Client: The site I have in mind on the DUF4154 domain-containing protein from Cytophagales features an arginine on a helix, beside a leucine and two alanines. The binder is an 84-residue helical minibinder.

Target: MKKLVCSFALMILGYGGFCQTQNYQTYTLFMYSFTKFVQWPPEDAQGDFEIAVLGDSPIYNELKSMADKKKAGVRSIKVTKIASMAEYKKSHILYIPSDWSSKFQDVANKVGDESVLLVTDQANGGNKGCVNFVNNKEGRLAFELNQAMMTKHKLRASAALSRLAIIN

Starting binder: GKFEKNIDYLFKILKKLFNKLPNVPKKHYIRALDALDDIMDLVEEFEPPPKKKKKKKKKKKKIKKKYKKIFRKLKKLLKLIKRA

Consultant: That arginine is the target's R163. Every structure and outcome here is a computed prediction, with no experimental measurement behind it. Each step edits the parent sequence, the best binder so far.

Client: Is the variant with F11->Y, K16->D and N19->H, all in the binder's first helix, a weaker or stronger partner?

Consultant: Weaker, the prediction suggests. Binder F11 lies against target F37, R163 and L164, binder N19 meets target R140, and K16 has no steady partner. The variant has no reliable placement, so the cause is unclear.

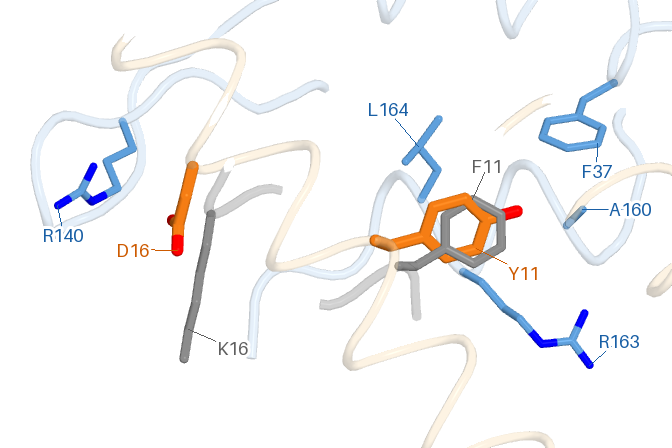
F11->Y and K16->D, overlaid on the parent's pose near target F37, R140, R163 and L164, with old side chains gray, new ones orange and target residues blue. Dashes in these pictures mark polar contacts in a single prediction; the description keeps to bonds found in a majority of the models.

Client: Would I30->L in the second helix, with K66->M in the third, outcompete the parent sequence?

Consultant: Yes, in the model it would, and both edits carry forward. Either side chain at binder position 30 rests against target K69, and position 66 stays off the interface, so the contacts don't explain the gain.

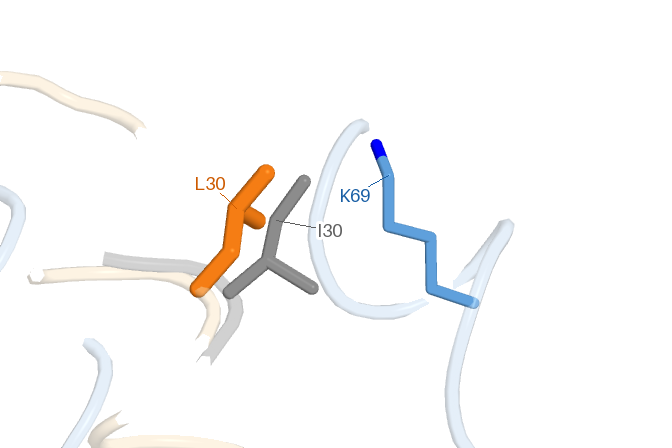
I30->L beside target K69.

Client: Do F11->H, L33->V and V43->I represent an improvement?

Consultant: No, a large predicted regression, with no dependable pose. In the parent, binder L33 touches target L29 and Y32, while binder F11 and V43 share target F37 and A160. A polar histidine may suit that greasy patch poorly.

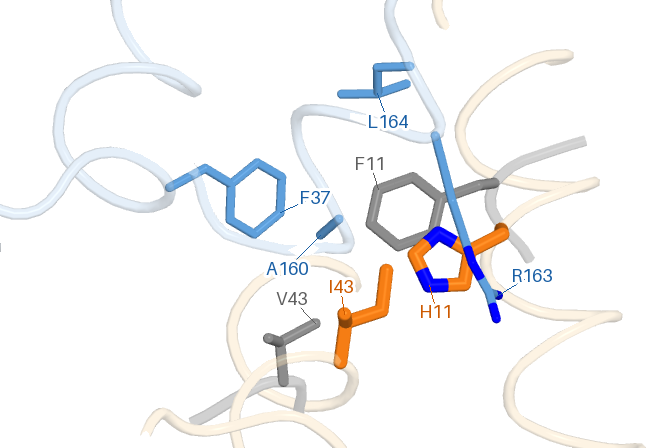
F11->H and V43->I near target F37, A160, R163 and L164.

Client: Do I7->F and L14->G confer improved recognition?

Consultant: No, predicted recognition worsens sharply. Binder I7 leans on target R163, and binder L14 only grazes target L164. The new pose is unresolved, but glycine could loosen the first helix, or phenylalanine could crowd the arginine.

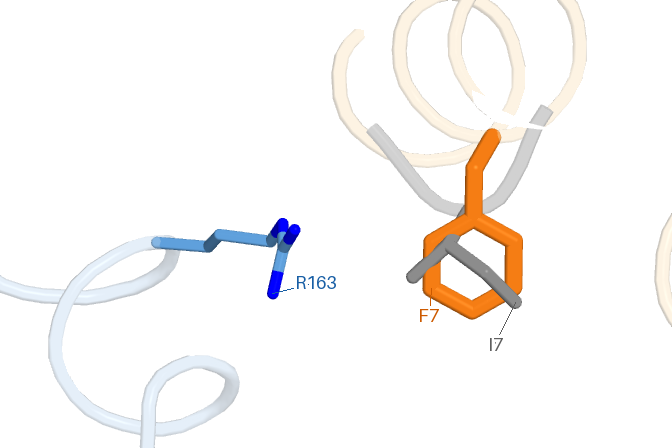
I7->F by target R163, overlaid on the parent's pose.

Client: With I7->T, F11->H and N19->R, is the binder a weaker or stronger partner?

Consultant: Weaker, as modelled. Binder T7 hardly reaches target R163. Binder H11 hydrogen bonds to that arginine but gives up target F37 and L164, and binder R19 brings positive charge close to target R140. Lost nonpolar contact and repulsion may both contribute.

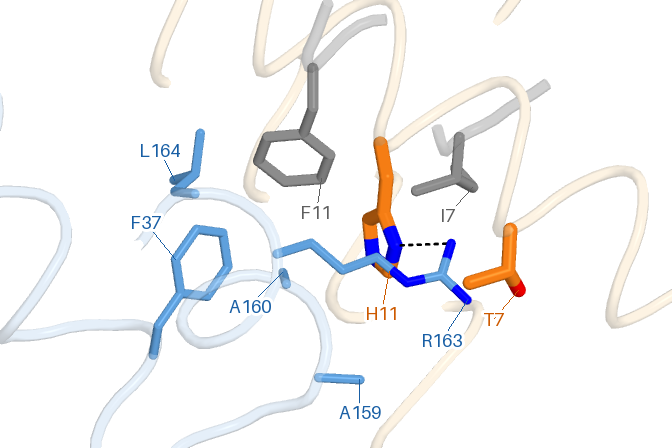
F11->H and I7->T near target F37, A160, R163 and L164.

Client: Would L30->F, L36->H and D37->G, along the second helix, outcompete the parent?

Consultant: No, the variant is expected to lose badly, and it cannot be placed with confidence. Binder L30 meets target K69, and binder L36 covers target L29, Y32 and S33. Binder D37 hydrogen bonds to Y32 and pairs with target K70, which a glycine side chain cannot do.

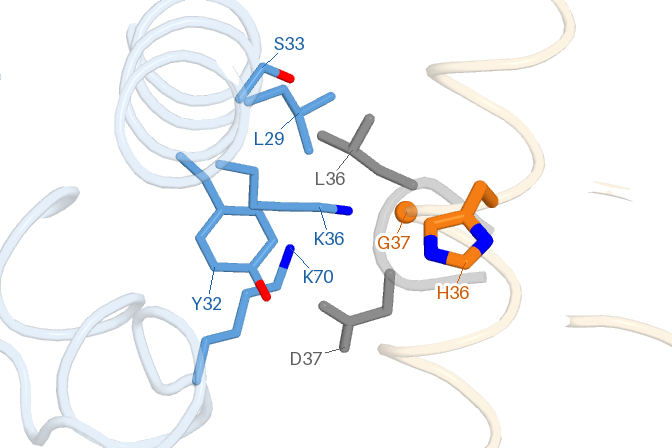
L36->H and D37->G near target L29, Y32, S33 and K70.

Client: Do L33->V, D37->L and E44->Q represent an improvement?

Consultant: Yes, a predicted improvement, and this becomes the parent sequence. The pose shifts, with binder V33 still on target L29 and Y32. Binder L37 trades the aspartate's polar links for contact with target Y32, S33, K36 and F37. Binder Q44 gives up a salt bridge to K36, touches F37 and hydrogen bonds to target S158. Covering the aromatic rings plausibly helps, though no edit is isolated.

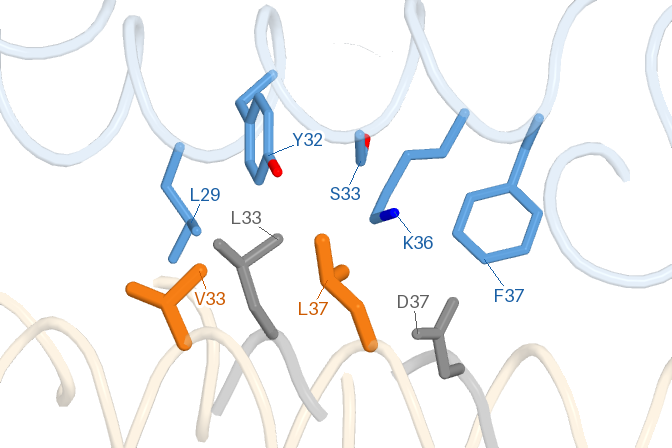
D37->L and L33->V near target L29, Y32, K36 and F37, with the old binder overlaid on the new pose.

Client: Do I7->V, L21->Y and M40->I confer improved recognition?

Consultant: No, computed recognition is far worse, and no trustworthy pose emerges. Binder I7 sits against target R163, binder L21 against target L29, and binder M40 among target F37, A160 and L164. Branched isoleucine may lack methionine's flexible reach.

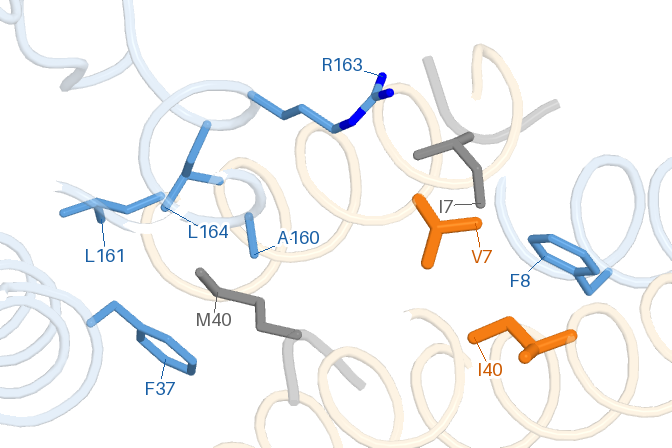
M40->I and I7->V near target F37, A160, R163 and L164, overlaid on the parent's pose.

Client: Do M40->L, E47->P and F71->W make a weaker or stronger partner?

Consultant: Much weaker, by prediction, and its placement is uncertain. Binder M40 again gives way to a branched residue, and proline removes the loop charge that pairs binder E47 with target R163. Binder F71 has no steady target contact, so any effect there is probably indirect.

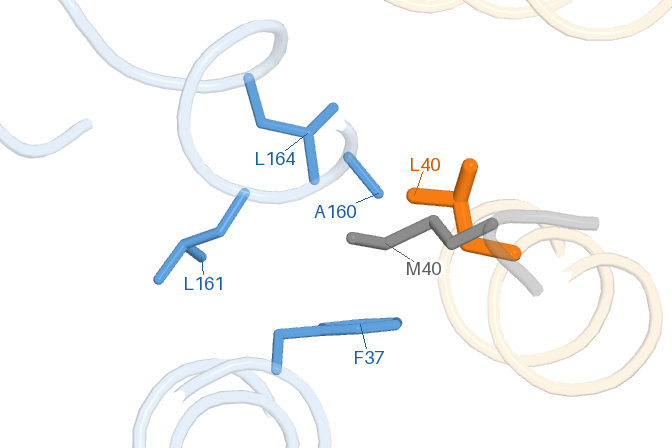
M40->L among target F37, A160, L161 and L164.

Client: Would L37->H, Q44->E and K57->G outcompete the parent?

Consultant: Yes, it is predicted to, and all three edits are kept. Binder H37 retains the leucine's partners and adds a hydrogen bond to target S33. The restored E44 leaves target F37, keeps the bond to S158 and adds bonds to the backbone of A159 and A160. That is the start of a target helix, where exposed amides generally welcome negative charge. Binder E4 also pairs with target R163, while position 57 stays clear of the target. The credit cannot be divided.

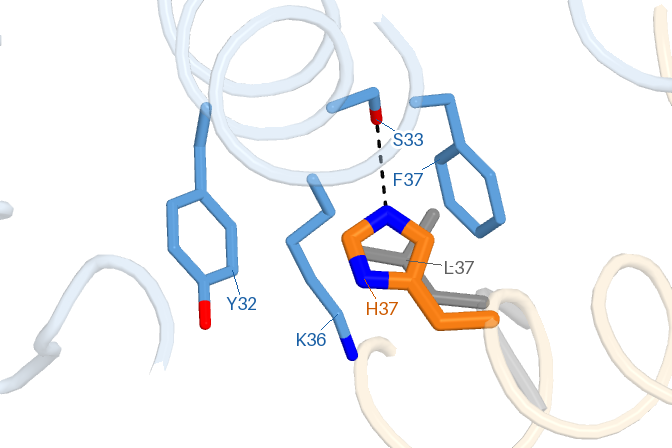
L37->H against target Y32, S33, K36 and F37.

Client: Do K15->E and E47->G represent an improvement?

Consultant: No, a steep regression in the model, with no settled pose. Binder K15 lies along target L164, and glutamate offers a shorter nonpolar stem. Glycine removes E47's salt bridge to target R163. Either could matter.

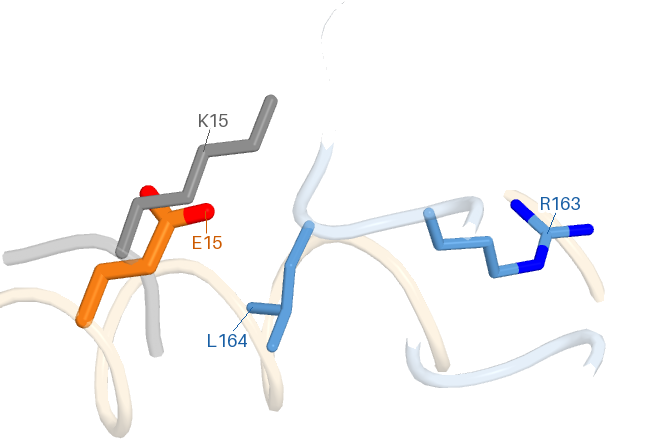
K15->E near target R163 and L164, overlaid on the parent's pose.

Client: Do V33->S, E44->L and E47->K confer improved recognition?

Consultant: No, recognition is expected to fall greatly. Lacking a credible pose, I can only infer why. Serine offers target L29 and Y32 less nonpolar surface, leucine cannot make binder E44's hydrogen bonds, and lysine could repel target R163.

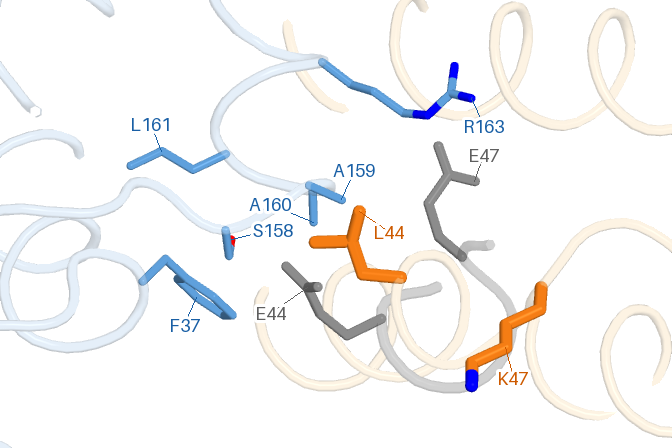
E44->L and E47->K near target S158, A159, A160 and R163, overlaid on the parent's pose.

Client: With just F11->Y and K16->D, is this parent a weaker or stronger partner?

Consultant: Far weaker, the computation indicates. Binder Y11 still touches target R163 and L164, and now hydrogen bonds to the backbone of A160, but D16 loses the lysine's contact with target R140. The pose shifts, and binder K15 and F18 leave L164. The new bond apparently fails to offset those losses.

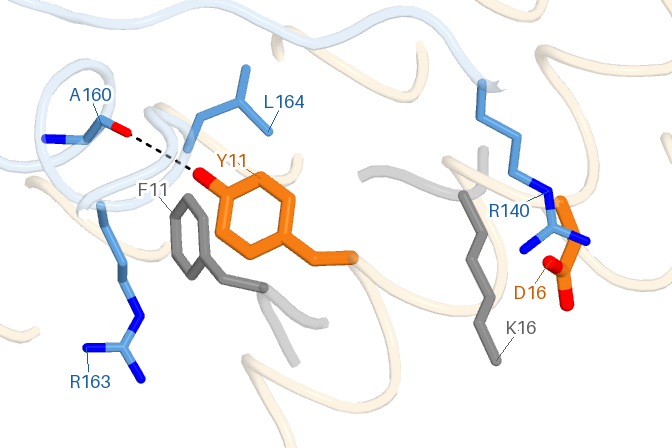
F11->Y and K16->D near target R140, A160, R163 and L164.

Client: Would F18->A, N19->F and P22->A outcompete the parent?

Consultant: No, it would lose, as modelled. Binder F18 spans target L29, F30, S33 and L164, whereas alanine merely brushes T26 and L29. Binder F19 touches target Q20 and R140 but loses asparagine's bond to the L141 backbone. Binder A22 swaps proline's contact with target Q25 and T26 for a backbone bond to Q25. Losing the ring at 18 is a plausible cost.

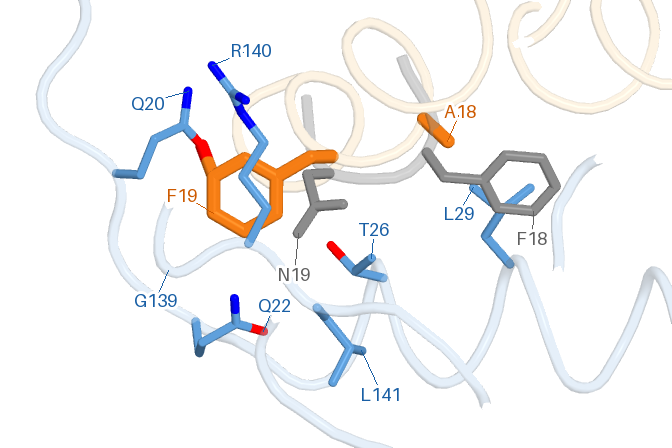
N19->F and F18->A near target T26, L29, R140 and L141, with the old binder overlaid on the new pose.

Client: Do F11->L and E44->A represent an improvement?

Consultant: No, a major predicted regression. Binder L11 keeps target A160 and R163 but misses L164. Binder A44 touches target K36 and F37, without the bonds to S158, A159 and A160. The pose shifts, and binder E4 and I7 let go of R163, suggesting that this end of the interface is less well anchored.

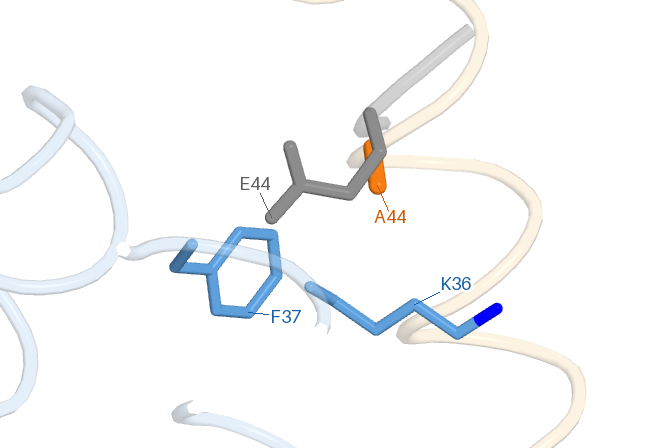
E44->A near target K36 and F37, with the old binder overlaid on the new pose.

Client: Which design is best overall, and what does this target want?

Consultant: The step ten design, predicted to be far better than the start, with a confidently modelled interface. Its net edits are I30->L, L33->V, D37->H, K57->G and K66->M.

Final binder: GKFEKNIDYLFKILKKLFNKLPNVPKKHYLRAVDALHDIMDLVEEFEPPPKKKKKKGKKKKKIKKMYKKIFRKLKKLLKLIKRA

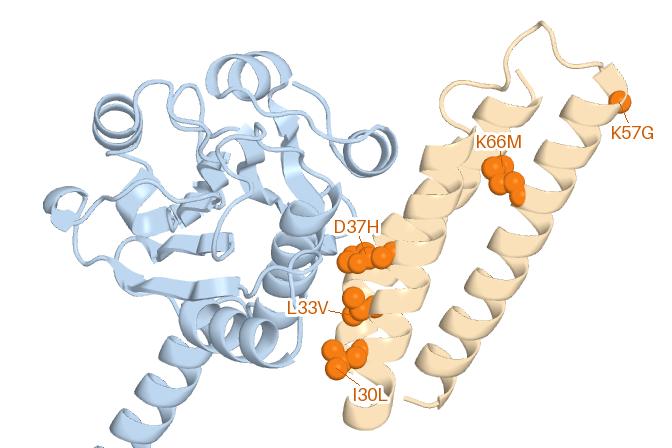
The final complex, with the target pale blue, the binder pale orange and side chains that differ from the start as orange spheres.

Consultant: The predictions favor a nonpolar center, with binder F11, F18 and M40 around target L164, and binder L21 and V33 on target L29. At binder position 37 they favor histidine or leucine lying across target Y32 and F37, with histidine also bonding to S33.

Around that center, they favor binder acids E4, D8 and E47 facing target R163, E44 at the helix start beside target S158, and N19 bonding to the target's L141 backbone.

They argue against replacing F11, shrinking F18, branching position 40, removing the acid at 47, or putting a nonpolar residue at 44. Because the edits come in groups, each of these preferences remains an inference.